# Fitting a nanobody to a MIP18 family-like protein

An isoleucine, set in a helix just after a pair of prolines, is the landmark of this site on a MIP18 family-like domain-containing protein. Around it lie hydrophobic side chains, acidic residues and an arginine.

Target sequence: MVTVDEVTRELEKVVDPEIGLPITEMHLVDEIDIKEDGILFIRYHLTAPFCPPIFAEDIGMNIRQLTSKLDGVKKVTVILHGHALANEINQRVNPDYTPPPSP

Starting nanobody: QVQLVESGGGLVQAGGSLRLSCAASGSISSDNYMGWYRQAPGKERELVAAIYSDGTAFYADSVKGRFTISRDNAKNTVYLQMNSLKPEDTAVYYCNFINIYYTGPLRKLDNYWGKGTPVTVSS

In silico complex, binder last:
Amino acid sequence: MVTVDEVTRELEKVVDPEIGLPITEMHLVDEIDIKEDGILFIRYHLTAPFCPPIFAEDIGMNIRQLTSKLDGVKKVTVILHGHALANEINQRVNPDYTPPPSP
Amino acid sequence: QVQLVESGGGLVQAGGSLRLSCAASGSISSDNYMGWYRQAPGKERELVAAIYSDGTAFYADSVKGRFTISRDNAKNTVYLQMNSLKPEDTAVYYCNFINIYYTGPLRKLDNYWGKGTPVTVSS
């Protein structure tokens, strides 16, 4: 079964494309949830009040690509929160994403 | 390196239309992202619309239904058709261009900004 330490080590390789620092060092990772069946959920946010959506997508794509390669991981869902286009970005990062209903 | 040339801004009455253009030249990757951002005085820069080289487009809620982003991949040029303009659309509009490439398993982005083109919508 994959561990939080193994996941965190992969996340340290992901950098914010605007700032150039690892997202773990910037405290952008909010949740790492590891299920017994090898399903992984990772939630993250951004530091900038305005962030081009491609930067948010880049972080999410790199999180998913690196963590999906860990032994024992069958599926990874990577959820951006707190962005105006979070639903759109989450759909691009996660093939099976179903956005919550609009308010 | 990438150079961006913006055009199409100006003064227009409310309800009118403008079309912005931004041509990218230089070291252009086949996978890239082009977009329009705007900044009104005293406000933060905000996304207006963006489009990937595959044609996938995003819009800010404030412009949906009024603005259309499009691109000509042969000319590496992005367009923003702005219809039903409102005084709230008054801002400097900036072209954004991002080359997308890979170093090993990771996606890398080279980010470029235009000089900006002013748009003024009078009431």
């Amino acid at each position: 079964m994959v561990t939080v330490d193994e996941v965190t080590r992969e996340l340290e390789k992901v950098v914010d494309p605007e700032i150039g620092l690892p997202i773990t060092e910037m405290h952008l990772v909010d949740e790492i949830d590891i299920k017994e069946d090898g399903i992984l959920f990772i939630r993250y946010h951004l530091t900038a009040p305005f962030c081009p959506p491609i930067f948010a997508e880049d972080i999410g794509m790199n999180i998913r690509q690196l963590t999906s390669k860990l032994d024992g991981v069958k599926k990874v869902t990577v959820i951006l929160h707190g962005h105006a286009l979070a639903n759109e970005i989450n759909q691009r990062v996660n093939p099976d994403y179903t956005p919550p209903p609009s308010p | 390196q990438v150079q961006l040339v913006e055009s199409g801004g100006g003064l227009v009455q409310a309800g009118g239309s403008l079309r912005l253009s931004c041509a990218a030249s230089g070291s252009i990757s086949s996978d890239n992202y082009m977009g329009w951002y705007r900044q009104a005085p005293g406000k933060e820069r905000e996304l207006v619309a963006a489009i990937y080289s595959d044609g996938t487009a995003f819009y800010a809620d404030s412009v949906k239904g009024r603005f259309t982003i499009s691109r000509d991949n042969a000319k590496n040029t992005v367009y923003l058709q702005m219809n039903s303009l409102k005084p709230e659309d008054t801002a400097v509009y900036y072209c954004n261009f991002i080359n997308i490439y890979y170093t090993g398993p990771l996606r890398k982005l080279d980010n470029y900004w235009g000089k900006g083109t002013p748009v003024t919508v009078s009431s």

All structures and outcomes here come from computation, not from experiment. Numbering runs sequentially along each chain rather than by an antibody scheme.

In the starting model, binder Y33, Y52, I98 and L109 surround that isoleucine, target I54, while the framework covers target F50, P52 and P53. Each mutant is built on the current lead, the best design so far, and compared with it. Swaps always name binder residues.

## Mutant 1: L106G/K108R/N111H

In CDR3, L106 rests against target N62 and L66, K108 grazes target D58, and N111 meets target F55. Is predicted binding impaired by L106G/K108R/N111H?

Prediction: Yes, it is impaired, and the starting design remains the lead. The mutant cannot be placed reliably on the target. Losing the leucine's packing may contribute, but the swaps are not tested separately.

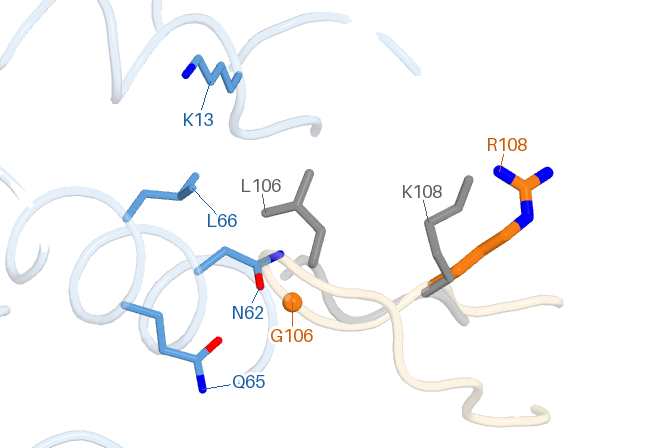
L106G and K108R near target K13, N62, Q65 and L66, with old side chains gray, new ones orange and target residues blue. Each close-up shows one of several predicted models, with close polar atoms joined by dashes; the text goes by what most predictions agree on, which may be fewer bonds.

## Mutant 2: T56F/F58W/P105L/L106Y

In CDR2, T56 brushes target R92, and F58 lies against target P53, L85, E88 and R92. In CDR3, P105 skims target Q65, L66 and K69, while L106 meets target N62 and L66. What would you expect these swaps to do to binding, if anything?

Prediction: They probably strengthen it, and all four are carried forward. F56 packs against target E88 and R92, W58 covers target P53 and L85, and L105 grazes target N62 and Q65. Y106 keeps the leucine's contacts, reaches target V14 and hydrogen-bonds to the backbone of target V15. The added aromatic surface and hydrogen bond plausibly help, though no single swap can take the credit.

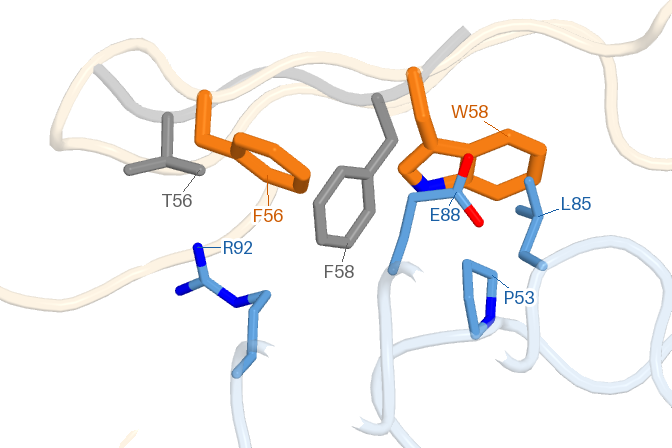
F58W and T56F beside target P53, L85, E88 and R92.

## Mutant 3: R107M

R107 in CDR3 forms salt bridges with target E57 and D58 and a backbone hydrogen bond with target N62. Does R107M lose or gain predicted affinity relative to the current lead?

Prediction: It loses a great deal, so R107 stays. No dependable pose emerges. Methionine is long and flexible but uncharged, which suggests that this acidic patch needs arginine's positive charge.

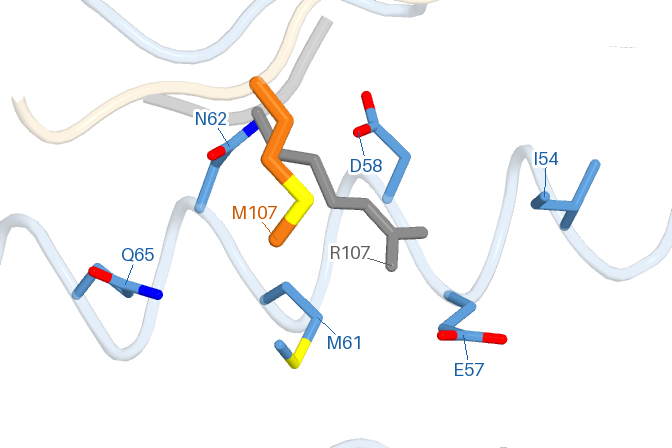
R107M laid onto the earlier design's pose, near target E57, D58, M61 and N62.

## Mutant 4: L105I

L105 in CDR3 makes only glancing contact with target N62 and Q65. Is modelled binding impaired by L105I?

Prediction: Not at all; it is enhanced, and I105 joins the lead. The isoleucine settles against target Q65, L66 and K69. It matches leucine in size but branches nearer the backbone, a shape that seems to fit the target helix better in this design.

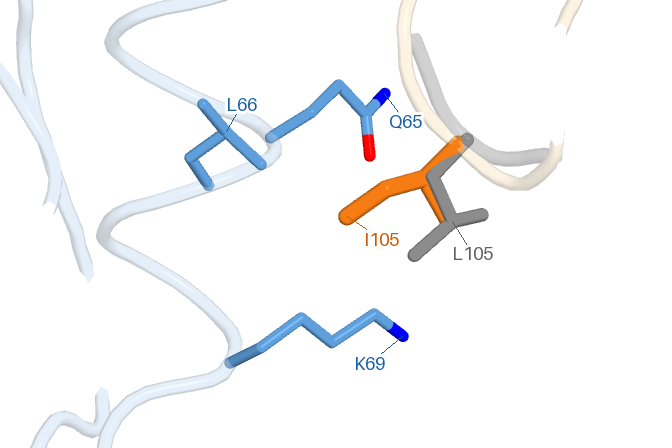
L105I beside target Q65, L66 and K69.

## Mutant 5: F56L/W58F/Y106L

In CDR2, F56 leans on target R92, and W58 now spans target P53, L85, E88, I89 and R92. Y106 in CDR3 engages target V14, V15, N62 and L66. How would you expect these smaller side chains to affect binding?

Prediction: They probably weaken it, and the lead is unchanged. L56 still meets target R92, but F58 loses target I89 and R92, and L106 loses target V14 and the bond to V15. Elsewhere, binder D54 gains a salt bridge with target R92, and binder R107 stops packing against target E57. The losses apparently outweigh the new bridge.

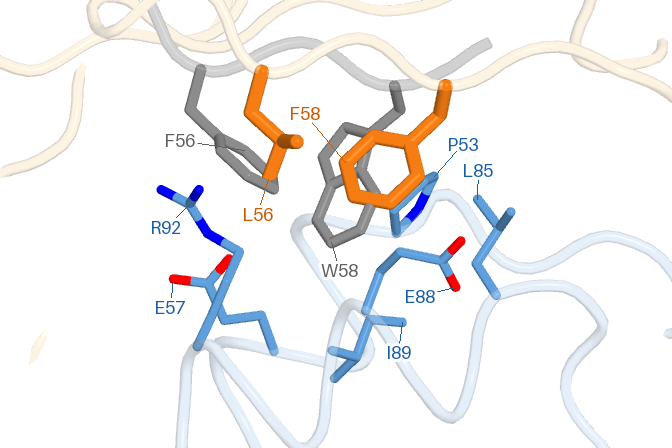
W58F and F56L near target P53, L85, E88, I89 and R92.

## Mutant 6: Y59W

Y59 in CDR2 only just reaches target L85. Does Y59W lose or gain computed affinity against the current lead?

Prediction: Neither, to any clear degree, so the lead keeps Y59. The tryptophan finds no lasting contact with the target, so its larger ring probably has little to add.

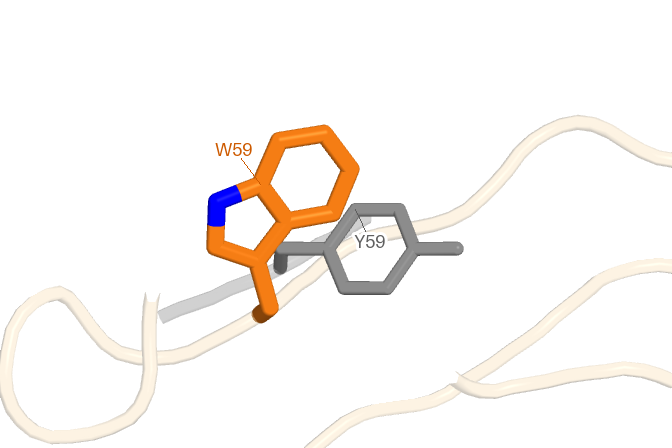
Y59W, with no target residue close enough to draw.

## Mutant 7: Y106F

Y106 in CDR3 sits against target V14, N62 and L66 and hydrogen-bonds to the backbone of target V15. Is predicted binding impaired by Y106F?

Prediction: Yes, severely, and Y106 is retained. The mutant has no trustworthy pose. Phenylalanine lacks only the hydroxyl, which points to the hydrogen bond as important. That may not be the whole explanation, since designs with leucine here also lack the bond yet hold a pose.

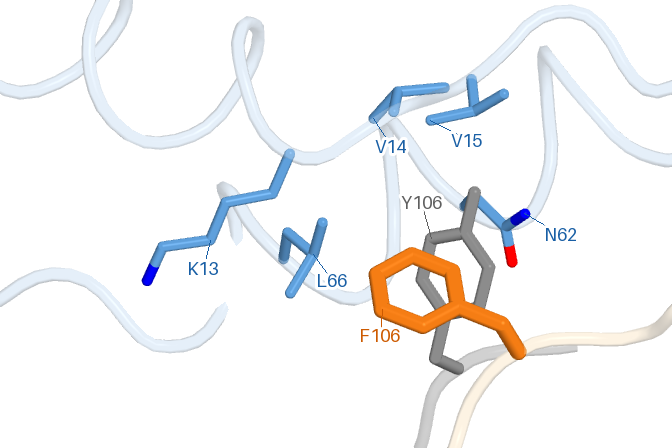
Y106F among target K13, V14, V15, N62 and L66.

## Mutant 8: Y52Q/F56Y/I100W/I105S

In CDR2, Y52 contacts target I54, E57 and R92, with a hydrogen bond to E57, and F56 meets target R92. In CDR3, I100 grazes target I54, and I105 lies along target Q65, L66 and K69. What effect on binding would you expect from these swaps?

Prediction: They probably weaken it greatly, and none is kept. With no reliable pose, the cause stays open. Removing the ring at 52, crowding position 100 or shrinking position 105 could each contribute.

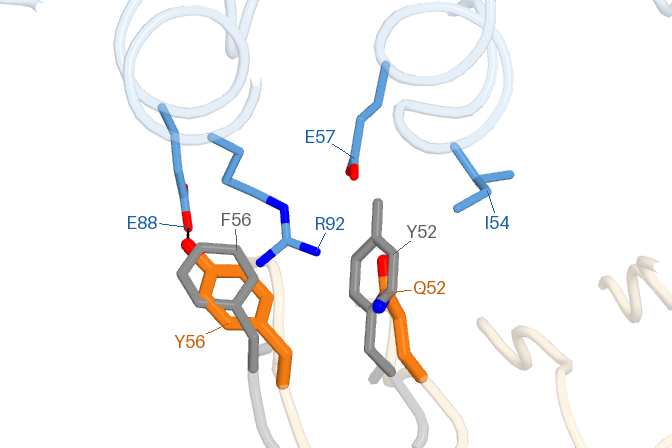
Y52Q and F56Y near target I54, E57, E88 and R92.

## Mutant 9: T103V

T103 in CDR3 has no consistent contact with the target. Does T103V, which trades a hydroxyl for a methyl group, lose or gain predicted affinity?

Prediction: It gains affinity and becomes the current lead. V103 makes no consistent contact either, so the contacts do not explain the gain. An effect on the loop's shape is one possibility.

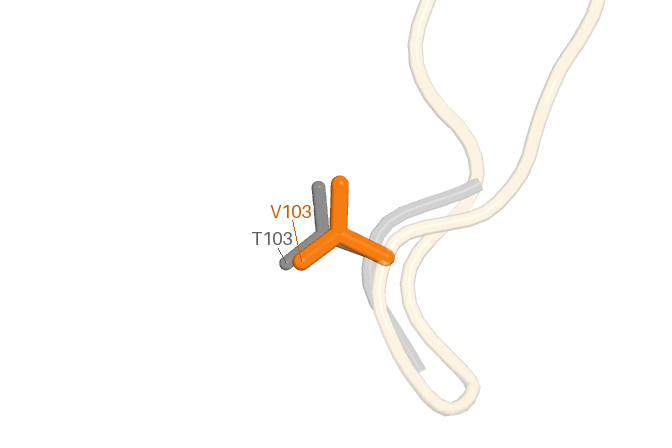
T103V, with no target residue near enough to show.

## Mutant 10: W58Y

W58 in CDR2 covers target P53, L85, E88, I89 and R92. Is computed binding impaired by W58Y?

Prediction: No, it is roughly preserved, and the lead keeps W58. Tyrosine retains all those contacts except target R92. Either ring seems broad enough to cover the hydrophobic patch formed by target P53, L85 and I89.

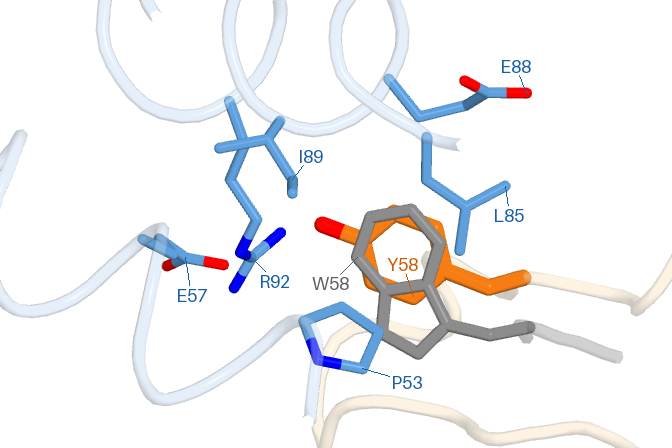
W58Y against target P53, L85, E88, I89 and R92.

## Mutant 11: I105P

I105 in CDR3 rests on target Q65, L66 and K69. What would you expect I105P, a return to the starting residue, to do to binding?

Prediction: It probably weakens it sharply, so the swap is dropped. Proline merely skims target N62, Q65 and K69, and binder R107 loses its packing against target E57. Proline's short reach and constrained backbone may both keep the loop from seating well.

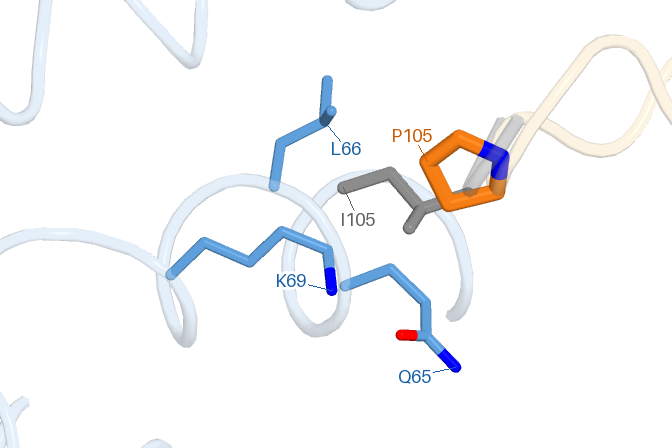
I105P beside target Q65, L66 and K69.

## Mutant 12: W58F/I105R/Y106G

W58 in CDR2 covers the patch around target L85. In CDR3, I105 meets target Q65, L66 and K69, and Y106 engages target V14, V15, N62 and L66. Does W58F/I105R/Y106G lose or gain modelled affinity?

Prediction: It loses heavily, and the lead stands. No convincing pose is found. Glycine removes the tyrosine's ring and hydroxyl, and arginine may be repelled by target K69, but the blame cannot be divided among the swaps.

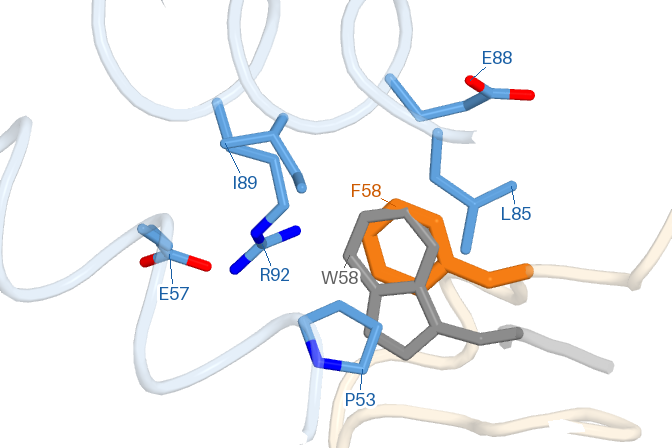
W58F near target P53, L85, E88, I89 and R92.

## Mutant 13: Y59W

In the current lead, which now carries V103, Y59 of CDR2 has no stable target contact. Is predicted binding impaired by Y59W in this setting?

Prediction: No, it is about the same, and the swap is not adopted. W59 brushes target L85, and binder I100 now packs against target I54, but these additions appear too small to matter.

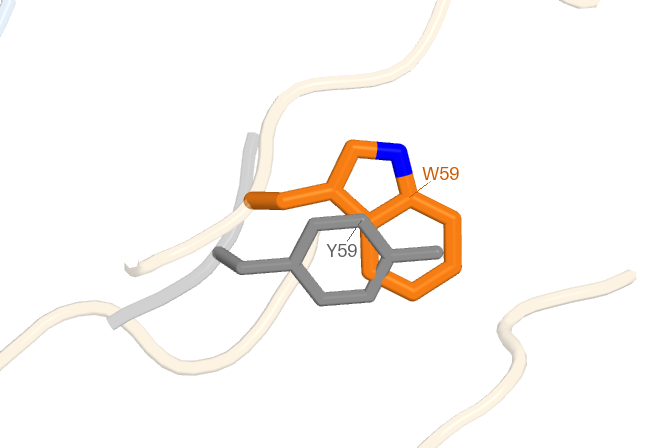
Y59W, with no target residue within drawing range.

## Mutant 14: Y106R

Y106 in CDR3 lies against target V14, N62 and L66 while bonding to the backbone of target V15. How would you expect Y106R to change binding, if at all?

Prediction: It probably weakens it by a wide margin, so Y106 stays. The mutant cannot be positioned with confidence. Arginine can donate hydrogen bonds, but its flexible, charged chain is likely a poor substitute for a rigid ring on this partly hydrophobic surface.

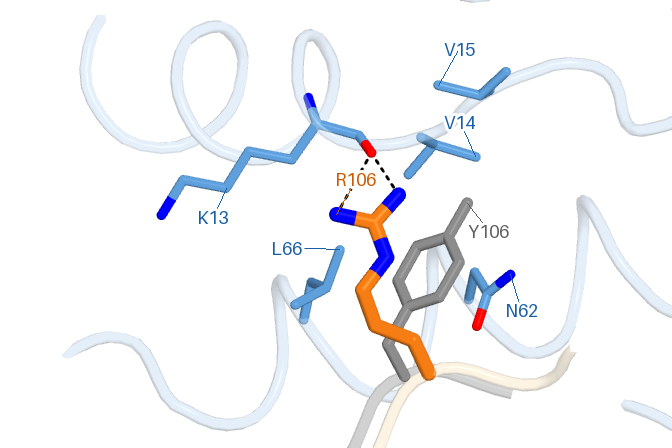
Y106R among target K13, V14, V15, N62 and L66.

## Mutant 15: A57T/Y59W/I105L

A57 and Y59 in CDR2 make no sustained target contact, while I105 in CDR3 meets target Q65, L66 and K69. Does A57T/Y59W/I105L lose or gain predicted affinity?

Prediction: It gains, and all three swaps enter the lead. T57 has no lasting contact, W59 grazes target L85, and L105 keeps target Q65 and K69 but not L66. Binder I100 gains packing against target I54, while binder R107 loses its packing against target E57.

These contacts do not readily explain the gain. Y59W alone is neutral, and leucine trails isoleucine in mutant 4, so A57T or the combination may be responsible.

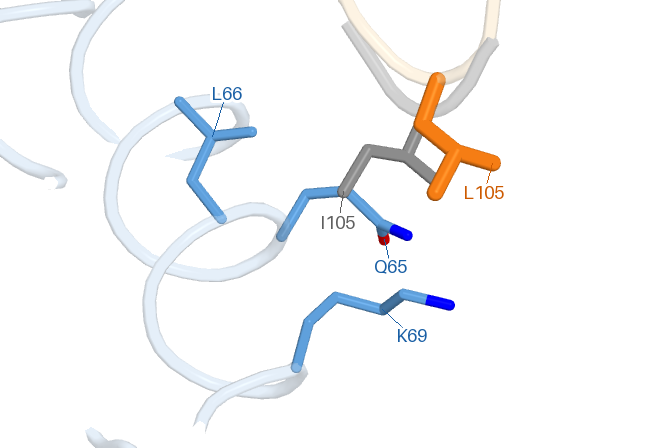
I105L beside target Q65, L66 and K69.

## Mutant 16: F56I

F56 in CDR2 lies against target R92. Is modelled binding impaired by F56I?

Prediction: Yes, it is impaired, and F56 stays. Isoleucine scarcely reaches target R92. A flat aromatic face probably suits arginine's planar, charged group better than a short, branched side chain does.

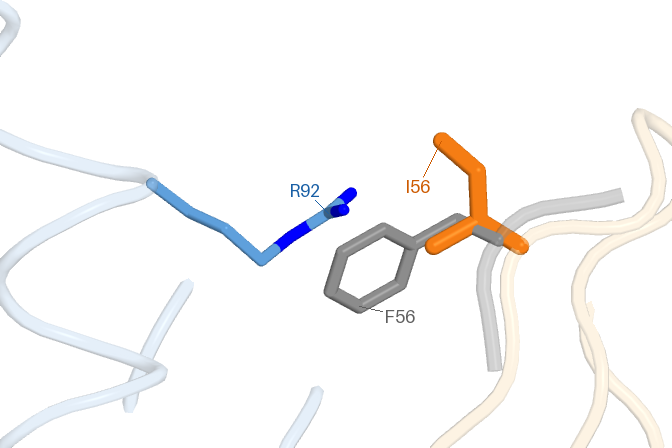
F56I next to target R92.

## What this target wants from a binder

The best design overall is mutant 15, which carries T56F/A57T/F58W/Y59W/T103V/P105L/L106Y relative to the start. It is predicted to bind far better than the starting nanobody, with moderate confidence in the modelled interface.

Final sequence: QVQLVESGGGLVQAGGSLRLSCAASGSISSDNYMGWYRQAPGKERELVAAIYSDGFTWWADSVKGRFTISRDNAKNTVYLQMNSLKPEDTAVYYCNFINIYYVGLYRKLDNYWGKGTPVTVSS

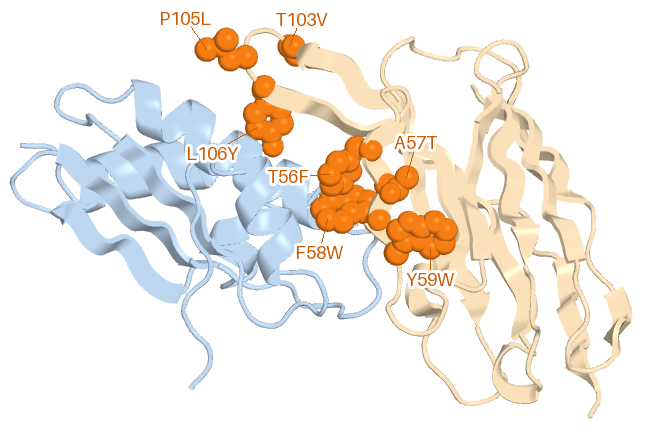
The whole final complex, with the target pale blue, the binder pale orange and side chains that differ from the start as orange spheres.

The predictions favor two anchors in CDR3. Arginine at 107 pairs with target E57 and D58, and tyrosine at 106 combines ring packing with a hydrogen bond to the backbone of target V15. Beside them, position 105 does best with isoleucine or leucine along target Q65 and K69, with isoleucine ahead in the only direct comparison.

In CDR2, they favor phenylalanine at 56 against target R92, and tryptophan or tyrosine at 58 over target P53, L85 and I89. Valine at 103 in CDR3 is also favored, despite having no steady partner on the target.

Binder Y33, Y52, I98, I100 and L109 enclose target I54 with aromatic and aliphatic side chains. None is swapped alone, so their individual importance is unknown.

The predictions argue against methionine at 107, phenylalanine or arginine at 106, proline at 105 and isoleucine at 56. At the anchors, even a swap of similar size is predicted to be costly when it removes a well-placed charge or hydroxyl.